# Mutating an antibody against a SnoaL-like protein

The surface this antibody covers is mostly helical, with short loops at its edges. It combines a hydrophobic patch of valine, proline and phenylalanine with a helix rich in charged and polar side chains. It belongs to a bacterial SnoaL-like domain-containing protein, and the binder is an Fv, the paired variable domains of a heavy chain (HC) and a light chain (LC).

Target sequence: MAAKEVIMAYVEALGKGDVPTAFSYFSEEVQWHQPGNNQFSGLKKGADEIGKMISSMMEVSKGTFALTPNGNLMGNGNLVAMPLRFSGTIDDRKMDMSGIDLFQVEAGKITEIWLFSEDQEAEDTFWGK

Starting design: VH: QVQLQESGPGLVKPSETLSLTCTVSGFNVGKANWHWVRQAPGKGLEWLGVILSNGKTNYNTPFTSRLTISVDTSKNQFSLKLSSVTAADTAVYYCARSYGLPIDHWGQGTLVTVSS VL: EIVLTQSPDFQSVTPKEKVTITCRASQSVLSFLHWYQQKPDQSPKLLIKHADELVSGIPSRFSGSGSGTDFTLTINSLEAEDAATYYCQQSFGTPYTFGQGTKLEIK

Here is the predicted structure of the unmutated complex.
């Protein structure tokens, strides 16, 4: 499967709430890099840590955290860039910005992901420590 | 703080449709996943299905032909319809929320008895 | 369908003792297994999320462990108020499923 096809399938599964299918696209040693200096920043290893991070983001935002594709997938070899928009509200704090997930795909599996946030200082303030 | 309250008839005749509503307070119904879970008297918990925040549904296999879960965002409610009920459908019905992976909040439950 | 099998089905226990309840999944659910407590005539209450994360407000005598197919809920120094039925539940795949329950009674 071409790298963009893997990411399209992954995003489709997430949109359906089909976590097993979405996580089946992760390699066993998948690495997810959250940017910045906030409670979620840093490396997440494996589907377990990624799932726990996402669950915690939903909890602290009381269900307001949303992340959606915001443009076409862009491929370069085994790398795929996904433009996205993410937003949320925690008490009086609001976040609403553009970003990019960069995916590395090998042998039909996602091996590494980097999030790039348009306004890192605002994201750090939003999530807090 | 979120509160969930089930409402609907406590008695339903066999072959009719069981219809329940869950009223959500303190949380936007459009921002989470909403579950129905039931418990027959003296028995364990049985997951019936979920409606996701994007409107997609997943139903437990025995219920795929009889169950409908829907959301009414204008009333901040979601609902259950279970058609063609029998005595085996007598249970306490819970509505519940998840917006991480666990079900993190439950309604109080409402007993529905299927009897002639 | 992912079947969760709890053990034991029932246990009569003495206060202050350690209690261990197990949950075995028919296939790996990673760490997407959660534990609930249900007291008579009450709704279930989430105790442990993601196998080992204690929920805020739950007493520290409760703990969870495991990943993959084998999971354990432990109650260290049981208190009388812990008499309840305990359920494991997986959120790895639909249909979501519960274990059959473990009823704890106080001697």
């Amino acid at each position: 499967m071409a790298a963009k096809e893997v990411i399209m399938a992954y995003v489709e599964a997430l949109g359906k709430g089909d976590v097993p299918t979405a996580f089946s696209y992760f390699s066993e040693e998948v690495q997810w890099h959250q940017p910045g200096n906030n409670q979620f920043s840093g490396l997440k290893k494996g589907a377990d840590e990624i799932g726990k991070m996402i669950s915690s983001m939903m909890e602290v935002s009381k269900g307001t955290f949303a992340l959606t594709p915001n443009g076409n997938l862009m491929g370069n070899g085994n790398l795929v860039a996904m433009p996205l928009r993410f937003s949320g509200t925690i008490d009086d704090r609001k976040m609403d910005m553009s970003g990019i997930d960069l995916f590395q795909v090998e042998a039909g599996k996602i091996t590494e992901i980097w999030l790039f946030s348009e306004d890192q200082e605002a994201e750090d303030t939003f999530w807090g420590k | 703080q979120v509160q969930l309250q089930e409402s609907g008839p406590g008695l339903v005749k066999p072959s009719e449709t069981l219809s329940l509503t869950c009223t959500v307070s303190g949380f936007n119904v459009g921002k989470a996943n909403w579950h129905w879970v039931r418990q027959a008297p003296g028995k364990g918990l049985e997951w019936l299905g979920v409606i996701l925040s994007n409107g997609k549904t997943n139903y437990n296999t025995p219920f795929t032909s009889r169950l409908t879960i829907s959301v009414d965002t204008s009333k901040n409610q979601f609902s259950l319809k279970l058609s063609s009920v029998t005595a085996a459908d007598t249970a306490v019905y819970y509505c519940a929320r998840s917006y991480g992976l666990p079900i993190d909040h439950w309604g109080q439950g409402t007993l529905v008895t299927v009897s002639s | 369908e992912i079947v969760l099998t709890q053990s034991p089905d029932f246990q009569s226990v003495t206060p202050k003792e350690k209690v261990t309840i197990t949950c075995r999944a028919s296939q790996s659910v990673l760490s997407f297994l959660h534990w609930y407590q249900q007291k008579p005539d009450q709704s279930p209450k989430l105790l442990i999320k993601h196998a080992d994360e204690l929920v805020s407000g739950i007493p520290s005598r409760f703990s969870g462990s495991g990943s993959g197919t084998d999971f354990t809920l432990t109650i260290n120094s049981l208190e009388a108020e812990d008499a309840a039925t305990y359920y494991c539940q997986q959120s790895f795949g639909t249909p979501y499923t519960f274990g059959q329950g473990t009823k704890l009674e106080i001697k």

Every structure and binding outcome here comes from computation, not experiment. Numbering runs sequentially along each chain rather than following an antibody scheme. Binder residues carry HC or LC, and unprefixed residues belong to the target. Each candidate is made from the running best, initially the starting design, and compared with it.

## Candidate 1: HC p.Lys31Ile, LC p.Ser31Val and LC p.Phe92Val

With these three mutations, the design ranks worse. They place branched hydrophobic side chains in three complementarity-determining regions, the loops CDR-H1, CDR-L1 and CDR-L3. Neither this candidate nor the start can be placed reliably on the target, so contacts cannot explain the difference. The start remains the running best.

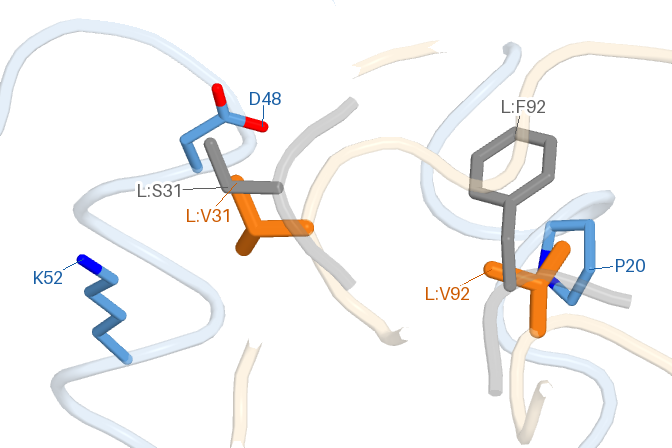
LC p.Ser31Val and LC p.Phe92Val beside target Pro20, Asp48 and Lys52, with old side chains gray, new ones orange and target residues blue. In every panel, a dashed line is a polar contact in that particular model; the description keeps to bonds found in a majority of the models.

## Candidate 2: HC p.Tyr99Leu

Replacing this CDR-H3 tyrosine with leucine is predicted to boost binding greatly. The antibody now takes up a well-defined position, with HC Leu99 against Glu59 and Lys62. Both target residues have hydrocarbon stems beneath their charged tips, and leucine plausibly fits these better than a bulky aromatic ring does. The mutation is carried forward.

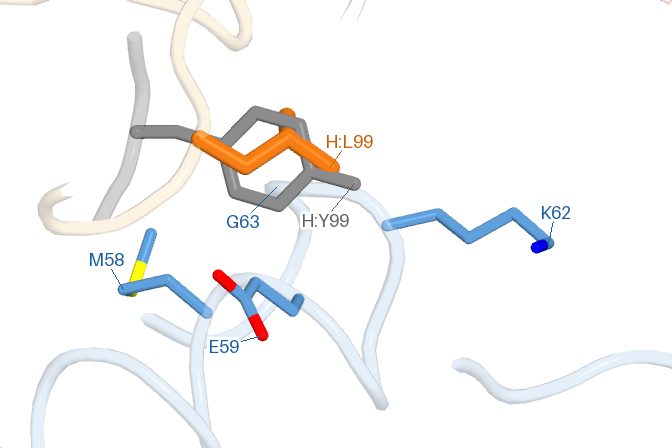
HC p.Tyr99Leu with target Met58, Glu59, Lys62 and Gly63.

## Candidate 3: HC p.Asn54His, HC p.Asn58Tyr and LC p.Lys49Tyr

The modelled interaction gets far weaker with this trio, and it is dropped. In the running best, HC Asn54 of CDR-H2 hydrogen-bonds to the Gly15 backbone, HC Asn58 grazes Lys16, and the framework residue LC Lys49 forms a salt bridge with Glu59. The candidate has no dependable placement. Removing the positive charge or disturbing the hydrogen bond could be responsible, but the effects cannot be separated.

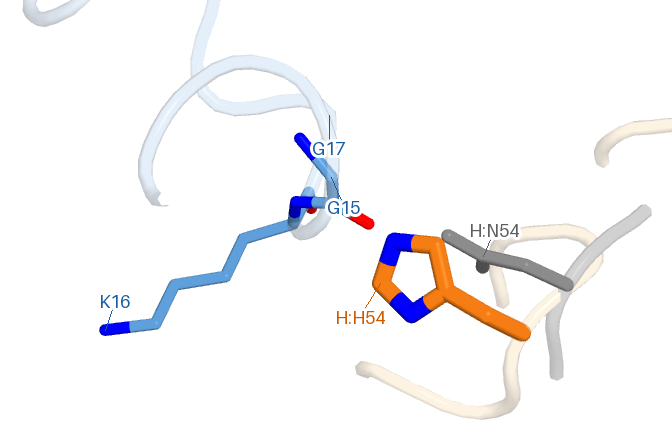
HC p.Asn54His near target Gly15, Lys16 and Gly17.

## Candidate 4: LC p.Ser31Ala and LC p.Gly93Lys

This pair is expected to hurt binding and is not kept. LC Ser31 hydrogen-bonds to Asp48 through both its backbone and its side chain, whereas alanine retains only the backbone bond. In CDR-L3, LC Lys93 rests on Pro20, which glycine only brushed. The missing hydroxyl is a likely cost, though the lysine may contribute.

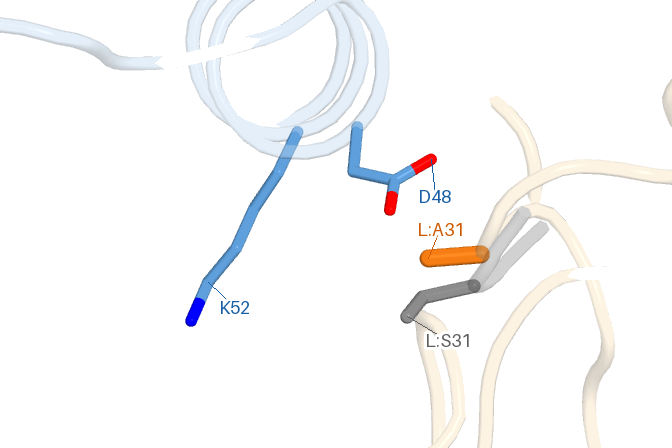
LC p.Ser31Ala with target Asp48 and Lys52.

## Candidate 5: HC p.Gly100Ser

Serine at this CDR-H3 position ranks far worse. HC Gly100 lies just within reach of Ser55, Met58 and Glu59. Serine presses on Ser55 and Met58, but its neighbours pay: HC Leu101 loses its backbone hydrogen bond and packing with Ser55, and HC Pro102 loses contact with Glu59. The loop probably needs glycine's small size or backbone freedom to lie along the helix, and glycine stays.

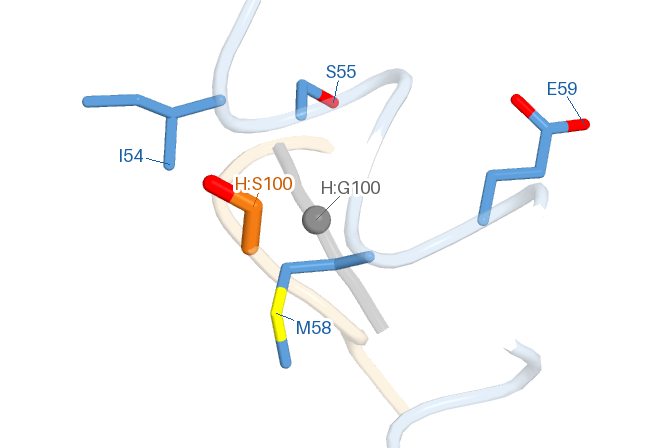
HC p.Gly100Ser beside target Ile54, Ser55, Met58 and Glu59.

## Candidate 6: HC p.Lys31Phe and LC p.Phe92Tyr

Together, these mutations are predicted to improve binding. HC Lys31 met only Gly63, while phenylalanine covers Thr64 too. Across the interface, LC Tyr92 keeps the contact with Pro20 and adds Val19. Broader packing at either site could explain the gain, so neither gets sole credit. Both enter the running best.

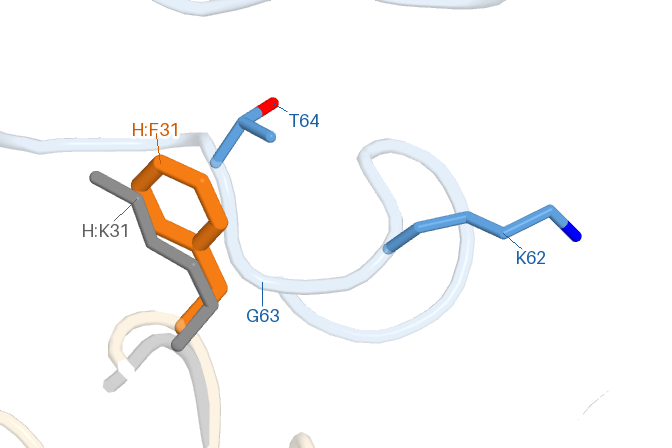
HC p.Lys31Phe with target Lys62, Gly63 and Thr64.

## Candidate 7: HC p.Lys56Tyr, LC p.Phe32Tyr and LC p.Tyr92Phe

The modelled interaction gets stronger with these three, and all are carried forward. HC Lys56 in CDR-H2 scarcely reached Gly15, whereas tyrosine lies against Lys16. In CDR-L1, LC Tyr32 keeps phenylalanine's contacts with Phe23, Asp48 and Gly51, adds Lys52, and hydrogen-bonds to the backbone of Ala47, Asp48 and Gly51. LC Ser31 also gains contact with Lys52, and the restored LC Phe92 still covers Val19 and Pro20. The new hydrogen bonds are a tempting explanation, but this comparison does not isolate them.

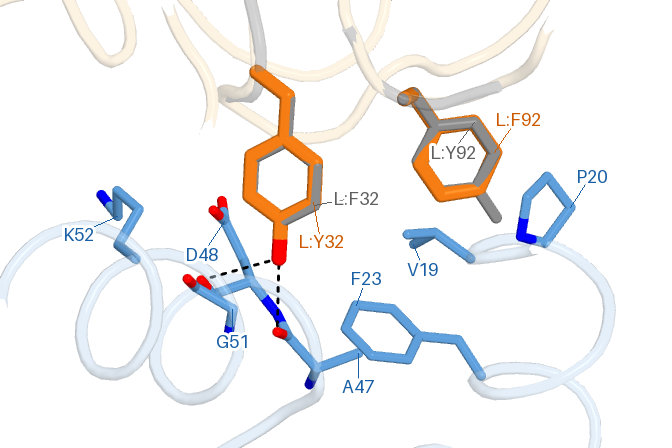
LC p.Phe32Tyr and LC p.Tyr92Phe among target Val19, Pro20, Phe23, Ala47, Asp48, Gly51 and Lys52.

## Candidate 8: HC p.Leu99Tyr

Restoring the original tyrosine is predicted to diminish binding. It touches more of the target than leucine does, adding Met58 and Gly63 to Glu59 and Lys62, but LC Lys49 no longer packs against Glu59. The ring may crowd this corner, a reminder that more contacts need not mean a better fit. Leucine is retained.

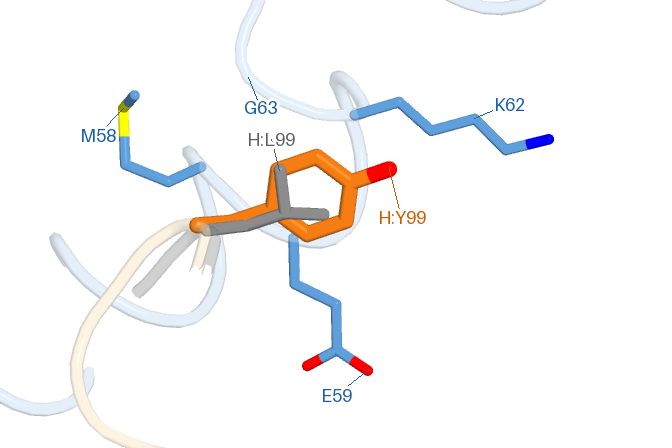
HC p.Leu99Tyr near target Met58, Glu59, Lys62 and Gly63.

## Candidate 9: LC p.Leu30His and LC p.Tyr32His

With two histidines in CDR-L1, the design ranks far worse and is set aside. LC Leu30 covered Phe23, Ala47 and Asp48; histidine gives up Ala47 but hydrogen-bonds to Asp48. LC His32 keeps only Phe23, losing all of tyrosine's contacts from Ala47 to Lys52. LC Ser31 also loses Lys52, while LC Phe92 gains Phe23. Histidine may be too polar for this patch at one or both positions.

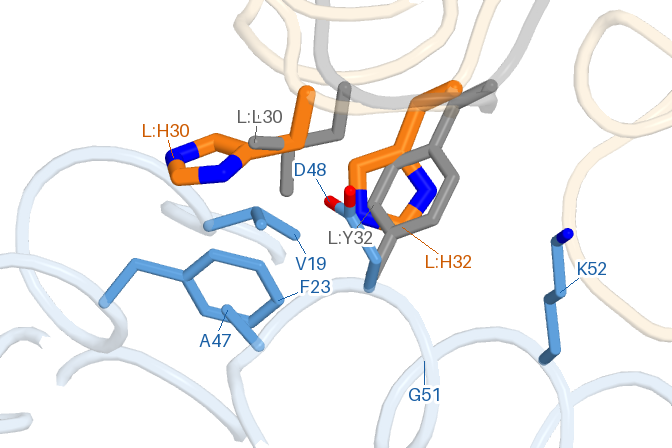
LC p.Leu30His and LC p.Tyr32His with target Phe23, Ala47, Asp48, Gly51 and Lys52.

## Candidate 10: HC p.Gly30Ser and HC p.Phe31Arg

Predicted binding is essentially unchanged by this CDR-H1 pair, so the running best stands. Neither glycine nor serine at HC position 30 makes lasting contact with the target. HC Arg31 covers Gly63 and Thr64 as phenylalanine did, suggesting that this site does not require an aromatic ring.

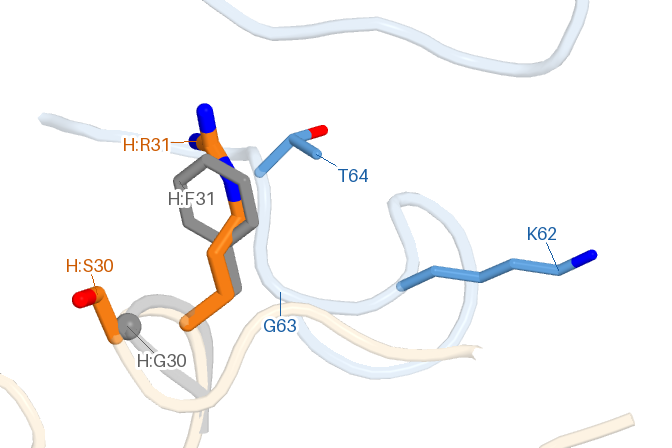
HC p.Gly30Ser and HC p.Phe31Arg beside target Lys62, Gly63 and Thr64.

## Candidate 11: HC p.Asn58Tyr, LC p.Ser31Val and LC p.His50Trp

This combination is predicted to impair binding severely and is discarded. HC Tyr58 preserves asparagine's hydrogen bond to the Lys16 backbone and adds packing there. LC Val31 touches Asp48 but loses serine's hydrogen bonds to it and the contact with Lys52. In CDR-L2, LC Trp50 lies against Lys52 and Ser55 without histidine's hydrogen bond to Ser55.

Nearby, HC Leu101 loses its packing with Ser55, LC Leu30 leaves Asp48, and LC Tyr32 loses its bond to the Asp48 backbone. These losses apparently outweigh a new salt bridge between LC Glu53 and Lys52.

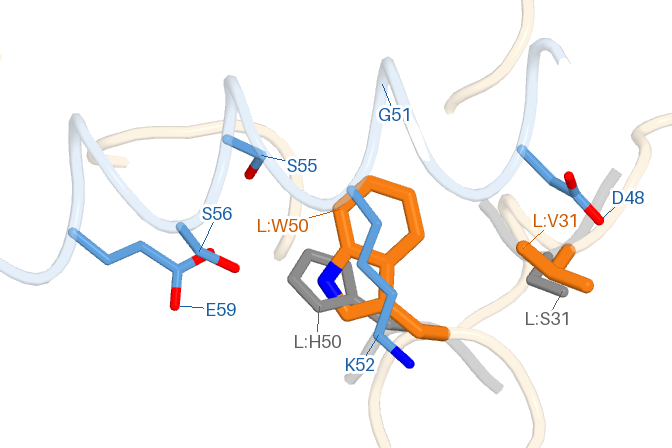
LC p.Ser31Val and LC p.His50Trp with target Asp48, Gly51, Lys52, Ser55, Ser56 and Glu59.

## Candidate 12: HC p.Gly100Asn, LC p.Ser31Asp and LC p.Phe92Val

These mutations make the modelled interaction much weaker, and none is kept. The antibody sits differently, with HC Asn100 against Met8 instead of glycine's neighbours Ser55, Met58 and Glu59. LC Asp31 no longer holds Asp48 or Lys52, and LC Val92 loses Val19 and Pro20. Crowding in CDR-H3, repulsion between LC Asp31 and Asp48, and loss of the ring are all possible causes.

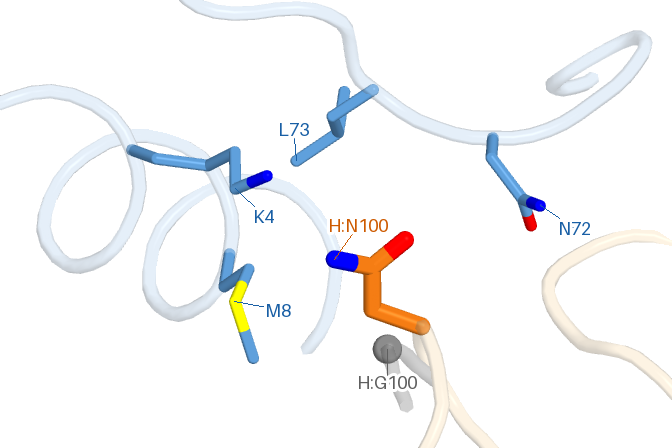
HC p.Gly100Asn near target Lys4, Met8, Asn72 and Leu73, with the old binder laid onto the new pose.

## Candidate 13: HC p.Phe31Arg, HC p.Leu99Tyr and LC p.Tyr32Phe

The three together are expected to hurt binding badly, leaving the running best in place. HC Arg31 keeps Thr64 but not Gly63, and HC Tyr99 again spreads onto Met58 and Gly63. LC Phe32 lacks tyrosine's hydrogen bonds, and both it and LC Ser31 lose Lys52, although HC Leu52 gains Lys16. HC p.Leu99Tyr ranks worse alone and probably contributes, but the larger drop suggests a combined effect.

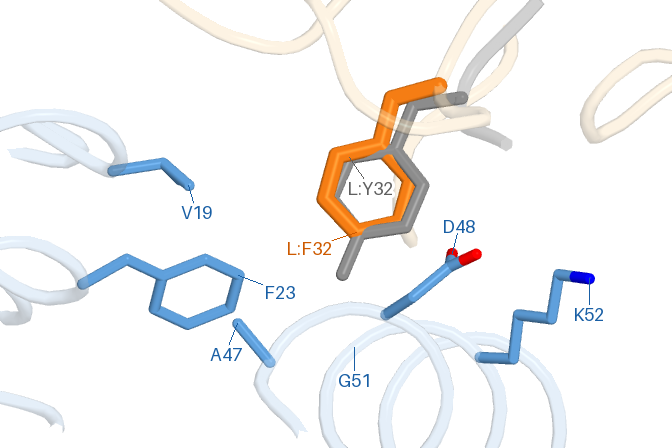
LC p.Tyr32Phe among target Val19, Phe23, Ala47, Asp48, Gly51 and Lys52.

## Candidate 14: LC p.Tyr32Phe and LC p.Phe92Tyr

After this exchange, the design ranks about the same and is not adopted. LC Phe32 loses the hydrogen bonds to the target backbone yet still meets Phe23, Asp48, Gly51 and Lys52. LC Tyr92 covers Val19 and Pro20 like phenylalanine. Unless the mutations offset each other, the rings seem to matter more than the hydroxyls. This candidate differs from candidate 6 only by HC Tyr56, which points to that residue as a contributor to the gain in candidate 7.

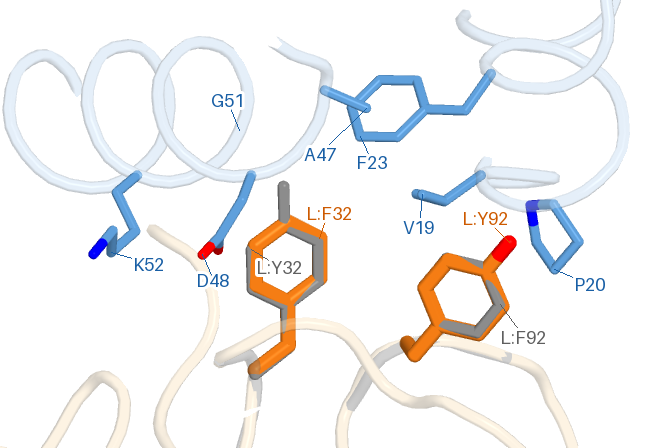
LC p.Tyr32Phe and LC p.Phe92Tyr with target Val19, Pro20, Phe23, Asp48, Gly51 and Lys52.

## Candidate 15: HC p.Asn58Asp, LC p.Ser31Asn and LC p.Gly93His

This set is predicted to diminish binding sharply and is dropped. In the running best, HC Asn58 bonds to the Lys16 backbone, LC Ser31 engages Asp48 and Lys52, and LC Gly93 skims Pro20. The candidate's placement is too uncertain for its contacts to explain the result. Every candidate replacing LC Ser31 has ranked lower, though always with other mutations present.

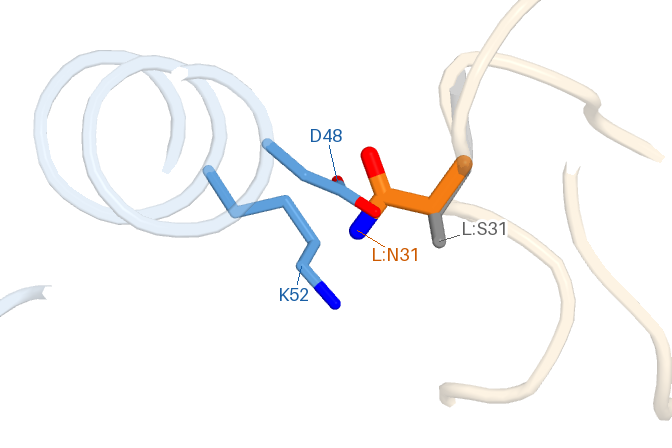
LC p.Ser31Asn beside target Asp48 and Lys52, with the variant laid onto the earlier design's pose.

## Candidate 16: LC p.Leu30Asp

Aspartate at this position ranks far worse. Leucine lay against Phe23, Ala47 and Asp48, and without it no reliable complex emerges. A likely reason is that aspartate removes hydrophobic cover from Phe23 while bringing a negative charge close to Asp48. Leucine stays.

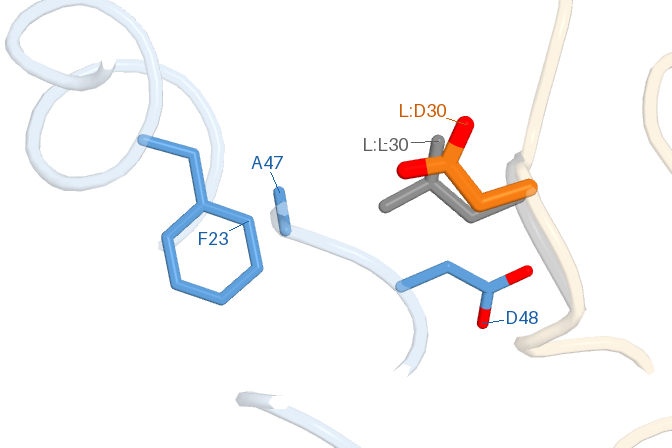
LC p.Leu30Asp near target Phe23, Ala47 and Asp48, with the variant laid onto the earlier design's pose.

## Candidate 17: HC p.Asn58Trp and LC p.His50Gln

The modelled interaction holds roughly steady with this pair, and the running best is unchanged. HC Trp58 keeps the bond to the Lys16 backbone and adds packing with Lys16 and Asp18. LC Gln50, like histidine, touches Lys52 and hydrogen-bonds to Ser55. Meanwhile, LC Ser31 and LC Tyr32 lose Lys52, and LC Lys49 loses its packing with Glu59. Gains and losses may cancel.

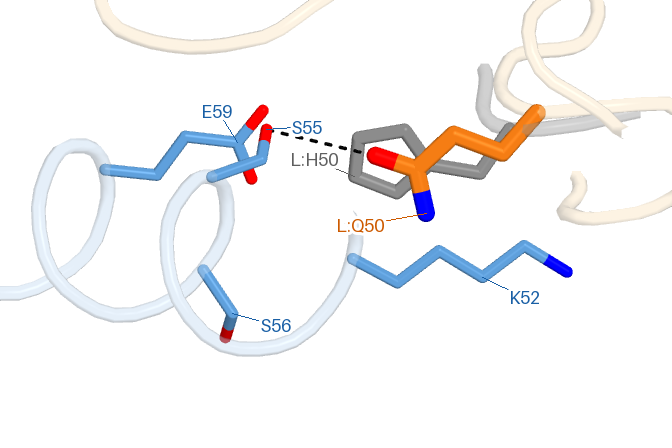
LC p.His50Gln with target Lys52, Ser55, Ser56 and Glu59.

## The final design

Candidate 7 is the overall best, ranking far better than the start and having a confidently predicted interface. It carries HC p.Lys31Phe, HC p.Lys56Tyr, HC p.Tyr99Leu and LC p.Phe32Tyr, with LC position 92 back at its original phenylalanine.

Final sequences: VH: QVQLQESGPGLVKPSETLSLTCTVSGFNVGFANWHWVRQAPGKGLEWLGVILSNGYTNYNTPFTSRLTISVDTSKNQFSLKLSSVTAADTAVYYCARSLGLPIDHWGQGTLVTVSS VL: EIVLTQSPDFQSVTPKEKVTITCRASQSVLSYLHWYQQKPDQSPKLLIKHADELVSGIPSRFSGSGSGTDFTLTINSLEAEDAATYYCQQSFGTPYTFGQGTKLEIK

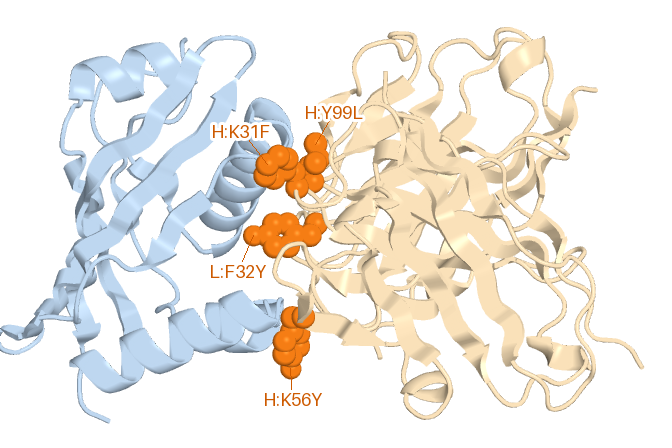
The final complex, with the target pale blue, the binder pale orange and side chains that differ from the start as orange spheres.

## What this target wants from a binder

Single mutations give the clearest lessons. The predictions favor leucine over tyrosine at HC position 99, against Glu59 and Lys62. They favor glycine at HC position 100, which appears to let HC Leu101 reach Ser55, and hydrophobic leucine at LC position 30, beside Phe23.

Combined mutations give more tentative guidance. The favored designs have phenylalanine or tyrosine at LC positions 32 and 92 over the hydrophobic patch. Along the polar helix, they pair LC Ser31 with Asp48, a hydrogen-bonding histidine or glutamine at LC position 50 with Ser55, and LC Lys49 with Glu59. At one edge, HC Asn54 and HC Asn58 bond to the target backbone while HC Tyr56 covers Lys16. At the other, HC Phe27 meets Lys62, and phenylalanine or arginine at HC position 31 reaches Thr64.

The predictions argue against adding bulk at HC positions 99 and 100, placing acidic side chains near Asp48, and giving up the polar partners of Asp48, Ser55 and Glu59 for extra packing.